# Redesigning a minibinder against a GNAT acetyltransferase

The target, a GNAT family acetyltransferase from Roseobacteraceae: MESPIIRRAIPSDAAAFTAAIRAAYGPWIDRLDGLPDVDAGVAEEIAQHPVWVAESRRSGRILGGLVLHLGSDTAKVANLAVCPDCGGRGIGRALMAAAEAHAHDKGYRRMTLSSHGDMTPTLRFYRKSGWAETGREGYRVFMEKAIG

The starting binder, 66 residues long: FGEELLAERKTSDNRILKASLQSDEDEPEDDFYQVLVIALNEKGEVEDWEFHLFSTKKEAMDFFNQ

Backbone model:
């Protein structure tokens, strides 16, 4: 295990977080239709929205991260990416816990996300984390979680 | 998922530390230890939090006891 720290992202994390996103989605890019350009605009996301990263204590590598968009009524997990081969047990759980704690602290009662329907391990993770499917459209699965 | 609280303390610099075992019933090989560090402001409100993840109890408790 890389002994990671889950912390708020800073502007200098942008390049490393972009690399982590590419690593997480790389196995899927050529196999799935309908994946968005998930690695675009990371610096802007860090500047404009709450973002967390997982940083290895051993190497300083960014192992993953989460982008949260706070709407008028709900908080949306806009991206959650974790390097699949970095030995990062618990990184996804901790990133989600940080986002949920932040949204709850800001007064939100409900969170949303969408995910590609063929990314089965990701959907399983969300269900185990208490997310419930609310609908599907094309390749997209929409999910919701009550947090308060 | 499951959680077992191992220890909790408040520091002199106004932080709360919570050490726990985080478990996954379906995938026990994914169990890990965690120290949650919660920073409080002068009013006692949560200002920030960090999650520190470890593969062994010793590593987590060494961090917790610093």
């Amino acid at each position: 295990m890389e002994s990671p720290i889950i912390r708020r992202a800073i502007p200098s994390d942008a390049a490393a977080f972009t690399a982590a996103i590419r690593a997480a989605y790389g196995p899927w890019i050529d196999r799935l239709d309908g994946l968005p350009d998930v690695d675009a605009g990371v610096a802007e996301e860090i500047a404009q929205h709450p973002v967390w990263v997982a940083e290895s204590r051993r190497s300083g590598r960014i192992l993953g991260g989460l982008v949260l968009h706070l709407g008028s009524d709900t908080a949306k997990v806009a991206n959650l990416a974790v390097c699949p081969d970095c030995g990062g047990r618990g990184i996804g759980r901790a990133l989600m816990a940080a986002a949920e704690a932040h949204a709850h602290d800001k007064g939100y009662r409900r969170m949303t996300l969408s995910s590609h329907g063929d990314m089965t391990p990701t959907l399983r993770f969300y269900r185990k984390s208490g997310w419930a499917e609310t609908g599907r459209e094309g390749y997209r699965v929409f999910m919701e979680k009550a947090i308060g | 998922f499951g959680e077992e609280l191992l220890a909790e303390r408040k520091t002199s610099d106004n932080r709360i530390l919570k050490a726990s075992l985080q478990s996954d019933e379906d995938e026990p090989e994914d169990d890990f230890y965690q120290v949650l560090v919660i920073a409080l402001n002068e009013k006692g409100e949560v200002e920030d939090w960090e999650f520190h993840l470890f593969s062994t109890k010793k590593e987590a408790m060494d961090f917790f006891n610093q």

The site combines an exposed strand with neighbouring helices. The binder's fourth strand pairs with the target's backbone at P4 and I6, while binder F51 and L53 rest on a nonpolar surface that includes target I6, I91, A94, A97 and A98. Around this patch lie the target's charged residues, among them R57, R89, R93, D105 and K128.

Every structure and outcome here comes from prediction, and none from measurement. Each variant is compared with its parent, the best design so far.

## 1. H52→Y

Problem: What is your best estimate: does H52→Y strengthen, weaken or preserve binding?

Solution: It strengthens binding, by this estimate, and the variant becomes the parent. On the fourth strand, binder H52 lies against target I5 and hydrogen-bonds to target R57. Tyrosine packs against both, so its larger ring may cover them better. Binder E50 also gains contact with target I5, while binder F63 leaves target R57.

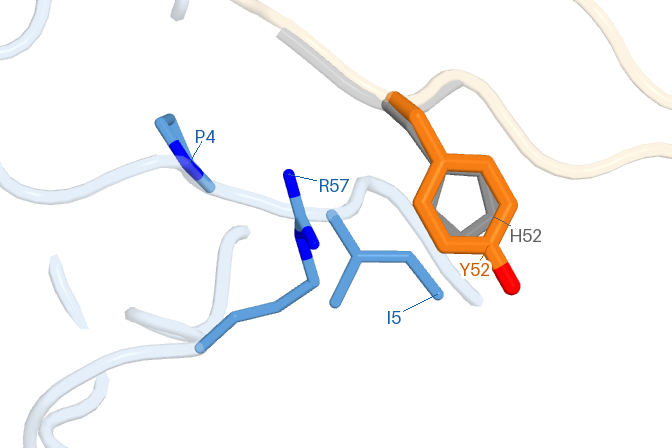
H52→Y beside target P4, I5 and R57, with the old side chain in gray, the new one in orange and target residues in blue. In every panel, a dashed line is a polar contact in that particular model; some don't hold up in repeat predictions, and the text doesn't count them.

## 2. F32→S

Problem: Where does the F32→S variant stand relative to the parent?

Solution: Far behind in predicted binding. Binder F32, on the third strand, covers target R89, G90 and R93, whereas serine only grazes G90. Binder F51 also loses contact with target A94. Glycine leaves backbone exposed for a flat ring to lie on, and serine is probably too small to fill that space.

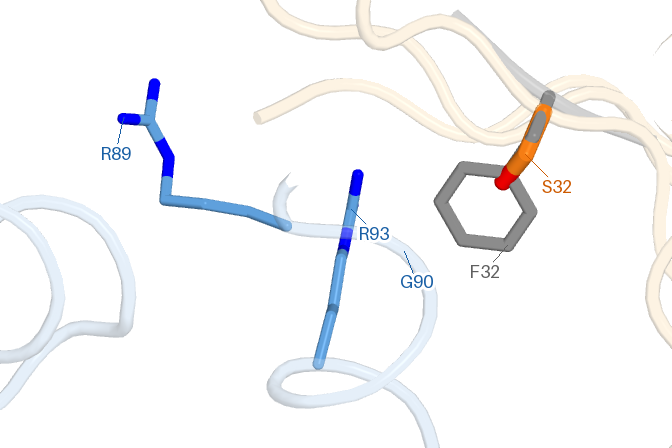
F32→S beside target R89, G90 and R93.

## 3. F1→M

Problem: In which direction does F1→M shift affinity?

Solution: Downward; affinity is expected to drop. The binder's N-terminal phenylalanine nestles among target R93, F125, K128 and S129. Methionine keeps only R93 and K128, which suggests that a slender, flexible chain fills this recess less well.

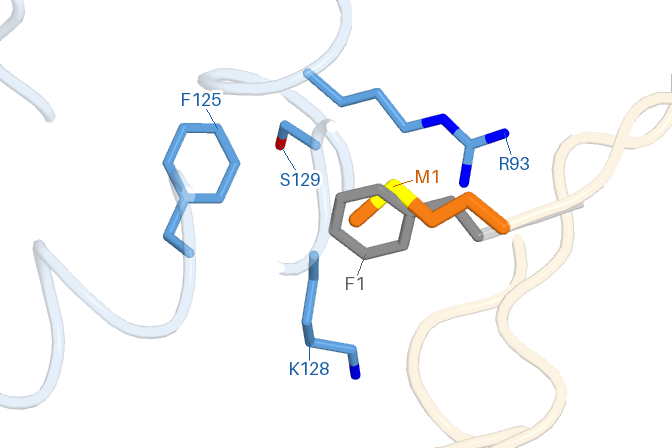
F1→M among target R93, F125, K128 and S129.

## 4. E59→M

Problem: How would you characterise the impact of E59→M on the bound state?

Solution: The modelled bound state is greatly destabilised. Binder E59, in the helix, merely brushes target R58, and methionine merely brushes target S3. Elsewhere, binder E29 loses its backbone hydrogen bond to target R89, and binder W49 loses contact with target H102. The effect may be indirect, since the local contacts hardly explain it.

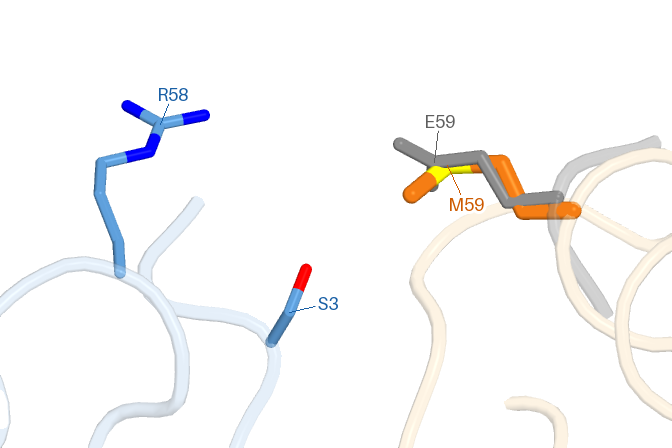
E59→M with target S3 and R58.

## 5. E59→F

Problem: How do you rate E59→F: helps, hurts or neutral?

Solution: It hurts predicted binding badly. Phenylalanine makes no lasting contact with the target. The same two distant contacts disappear as with methionine, along with binder F32's packing against target R89. A new salt bridge from binder D30 to target R89 and a hydrogen bond from binder W49 to target D105 do not appear to compensate. Perhaps a hydrophobic residue here disturbs how the whole binder sits.

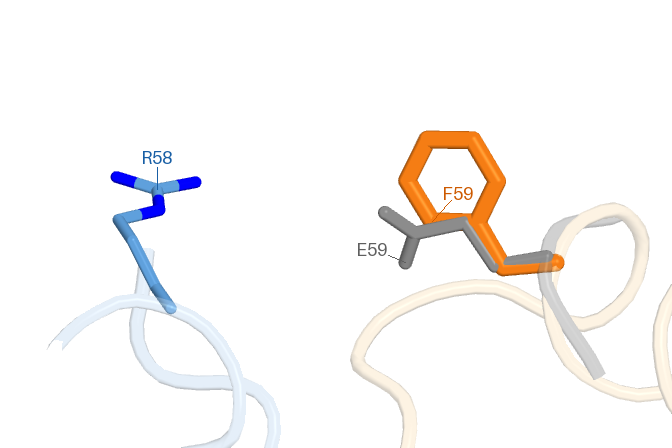
E59→F with target R58.

## 6. D24→Y

Problem: Would you expect D24→Y to strengthen, weaken or preserve binding?

Solution: It weakens binding sharply, by this estimate. Binder D24, in a loop, forms a salt bridge with target K128. The tyrosine cannot be placed reliably, so its contacts are unknown, but losing the charge pair is a plausible cause.

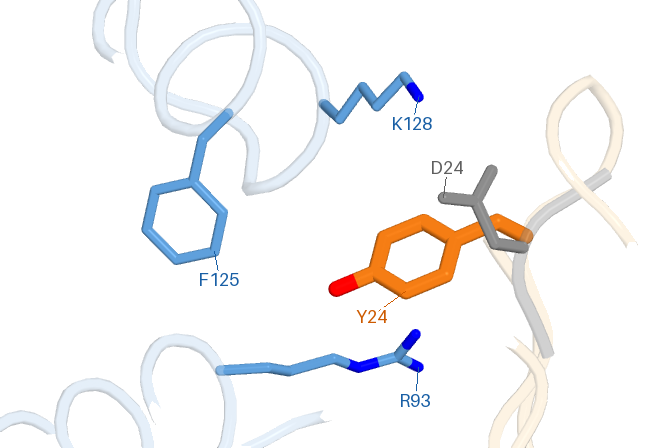
D24→Y with target R93, F125 and K128.

## 7. S23→Q

Problem: Where would you place S23→Q against the parent?

Solution: Level in predicted binding, so the parent stays. Binder residue 23, on the second strand, hydrogen-bonds to target R93 through its backbone, which glutamine does just as serine does. Binder F54 loses its packing against target R57, at no evident cost in this variant.

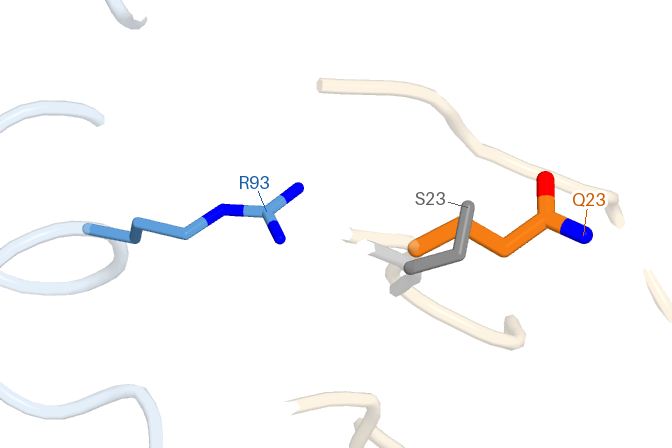
S23→Q beside target R93.

## 8. D24→Q

Problem: Which way does D24→Q move affinity?

Solution: Steeply downward, the prediction says. As with tyrosine, no trustworthy arrangement emerges to replace the salt bridge to target K128. Glutamine is polar and smaller than tyrosine, yet also fares poorly. Polarity alone seems insufficient, and aspartate's charge, perhaps with its short reach, probably matters.

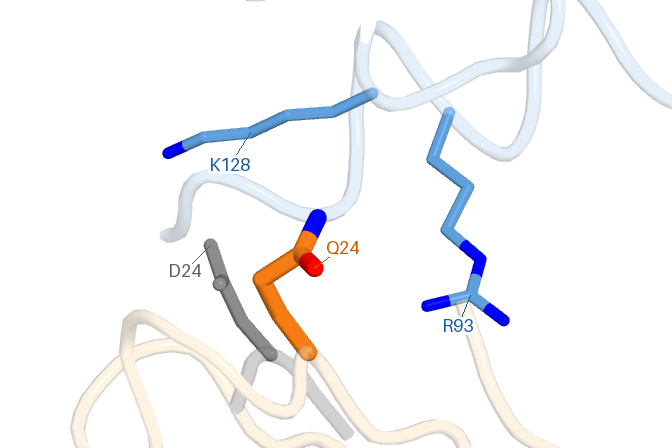
D24→Q with target R93 and K128.

## 9. F54→M

Problem: What does F54→M do to the bound state?

Solution: It strongly destabilises the computed complex. Binder F54, on the fourth strand, lies against target R57, which methionine scarcely reaches. An aromatic ring suits arginine's flat charged group, and methionine may offer little in exchange. That cannot fully explain the size of the drop, because S23→Q loses the same packing harmlessly.

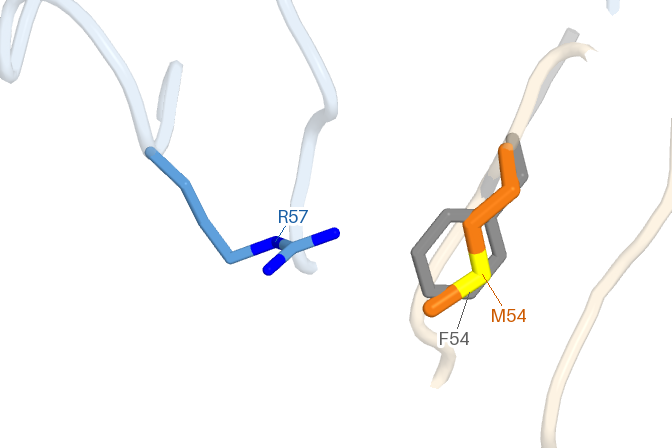
F54→M beside target R57.

## 10. W49→R

Problem: Does W49→R help, hurt or make no difference?

Solution: It helps predicted binding greatly, and this variant, which also carries Y52, becomes the parent. On the fourth strand, binder W49 rests against target A101, H102 and D105. Arginine keeps the A101 contact, gives up H102 and forms a salt bridge with D105. The gain probably comes from giving that acid a positive partner while the arginine's hydrocarbon stem still supplies packing.

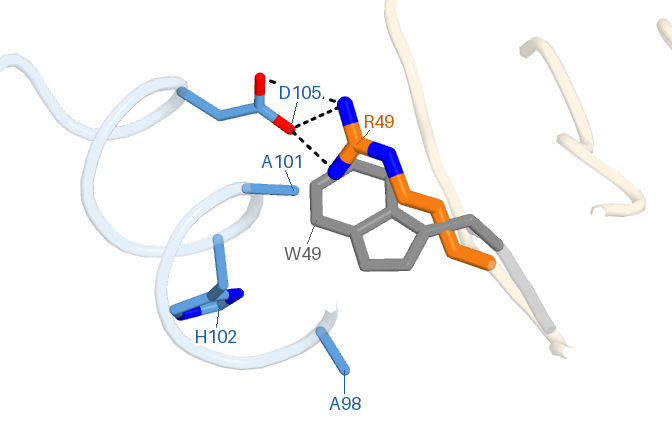
W49→R beside target A98, A101, H102 and D105.

## 11. F54→E

Problem: By your estimate, does F54→E strengthen, weaken or preserve binding?

Solution: It preserves predicted binding, and the parent keeps F54. Glutamate replaces the ring's packing against target R57 with a salt bridge and adds a hydrogen bond to target S3. Binder L53 also gains a backbone hydrogen bond to target R57. These polar contacts apparently repay the loss of the ring in a way methionine cannot, though the two mutations have different parents.

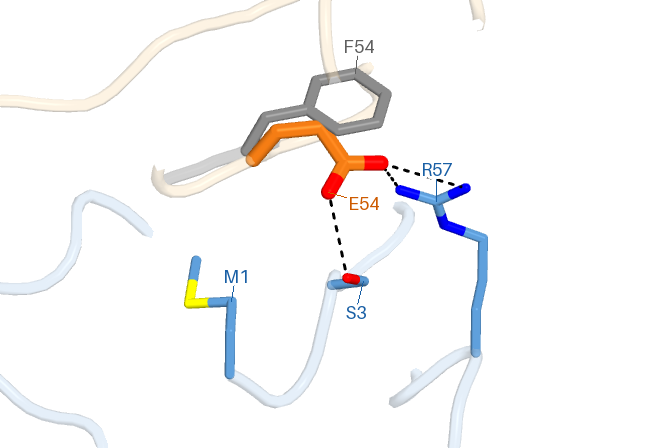
F54→E beside target M1, S3 and R57.

## 12. S55→N

Problem: Is the S55→N variant ahead of the parent, behind it or level?

Solution: Level, as modelled, and it is not carried forward. Binder S55, in a loop, only skims target M1 and R89. Asparagine lies against R89 and hydrogen-bonds to it. A bond at the rim may earn little because it replaces bonds to water.

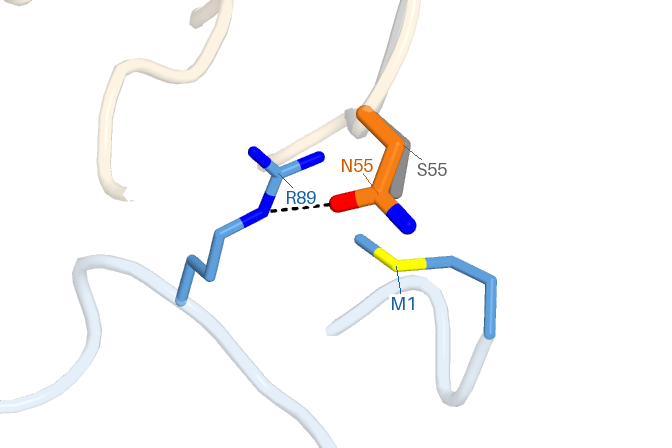
S55→N beside target M1 and R89.

## 13. S23→Y

Problem: What direction do you predict for affinity after S23→Y?

Solution: Neither up nor down; computed affinity is about unchanged, and the parent keeps serine. The backbone hydrogen bond to target R93 survives again. Three quite different side chains perform alike here, which suggests that the main chain does the work.

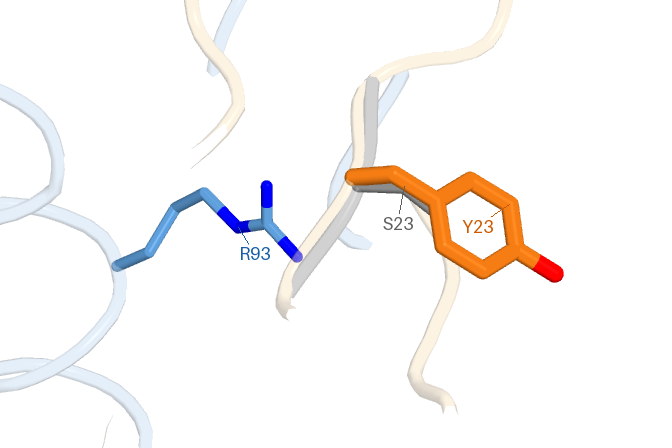
S23→Y beside target R93.

## 14. E27→M

Problem: How does the bound state respond to E27→M?

Solution: Its predicted stability is essentially unaltered, so the parent stands. Binder E27, in a loop, forms a salt bridge with target R124 in the starting design, but in this parent it has only a glancing contact with target K128. Methionine has the same, so there seems little to lose or gain.

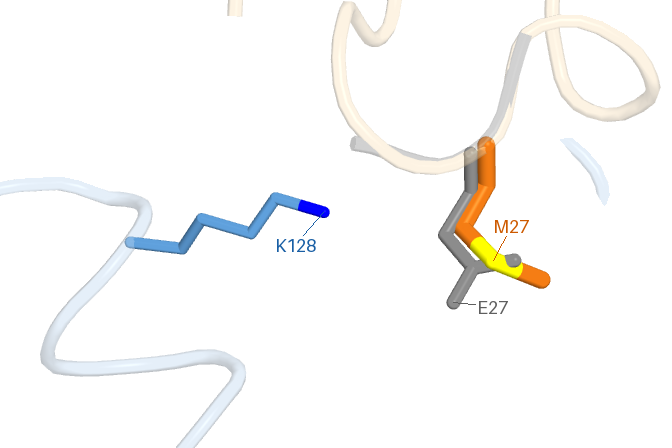
E27→M with target K128.

## 15. Q22→E

Problem: Would you call Q22→E helpful, harmful or neutral?

Solution: Neutral, by prediction, and the parent keeps glutamine. On the binder's second strand, a hydrogen bond to target R93 becomes a salt bridge. The extra attraction may be offset by the cost of stripping water from a charge, or by repulsion from the binder's nearby acidic loop.

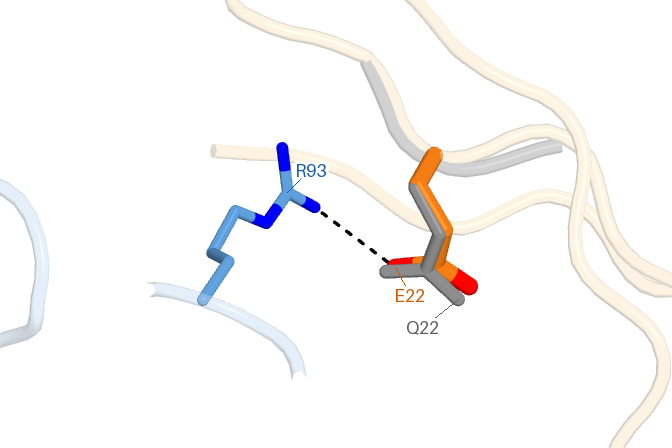
Q22→E beside target R93.

## 16. F1→L

Problem: Is binding likely to be strengthened, weakened or preserved by F1→L?

Solution: Preserved, by this estimate, and the parent keeps F1. Leucine loses target F125 but holds R93, K128 and S129. Binder Q22 and D24 gain packing against target R93 and K128 respectively, while binder L53 loses target G90. Retaining S129 and adding these neighbouring contacts may explain why leucine is tolerated where methionine, in an earlier parent, is not.

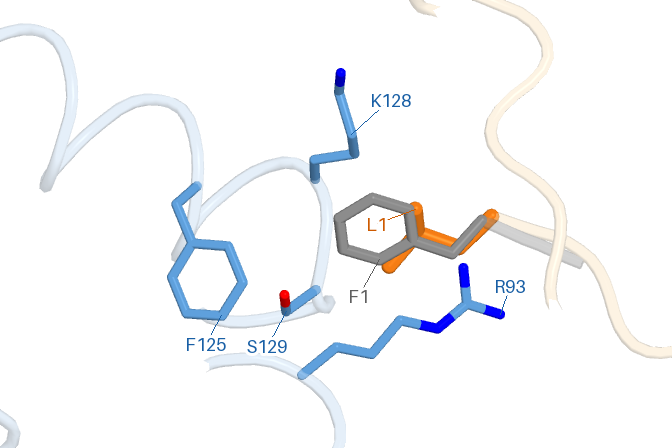
F1→L among target R93, F125, K128 and S129.

## 17. E50→V

Problem: How does the E50→V variant compare with the parent?

Solution: It is level in expected binding and is not adopted. Binder E50, on the fourth strand, leans on target I5, while valine makes only faint contact with target I5 and I6. Either that packing contributes little or valine's preference for strands makes up for it.

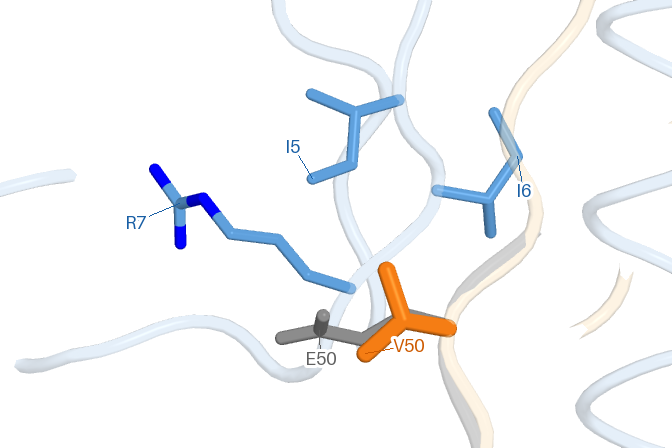
E50→V beside target I5, I6 and R7.

## What the target wants

The best design carries H52→Y and W49→R, and is predicted to bind far better than the start, with a confidently modelled interface.

Its sequence: FGEELLAERKTSDNRILKASLQSDEDEPEDDFYQVLVIALNEKGEVEDREFYLFSTKKEAMDFFNQ

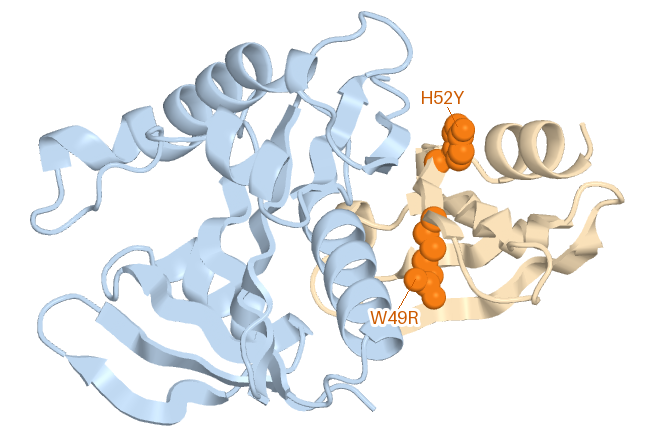
The final complex, with the target in pale blue, the binder in pale orange and the side chains from H52→Y and W49→R as orange spheres.

The predictions favor a binder strand paired with target P4 and I6, with binder F51 and L53 covering the nonpolar patch, although no variant tests these two positions. Along that strand they favor arginine at 49, facing target D105, and tyrosine at 52, against target I5 and R57. Binder position 54 can meet target R57 with either phenylalanine or glutamate.

Beyond the strand, they favor a ring at binder position 32 over target G90, aspartate at 24 opposite target K128, and phenylalanine or leucine at 1. Binder positions 22, 23, 27, 50 and 55 accept the substitutions tried without improving, so an added contact need not raise predicted affinity.

The changes to avoid in the binder, by these predictions, are shrinking F32 to serine, replacing D24 with a neutral residue, putting methionine at 1 or 54, and making E59 hydrophobic, even though it hardly meets the target.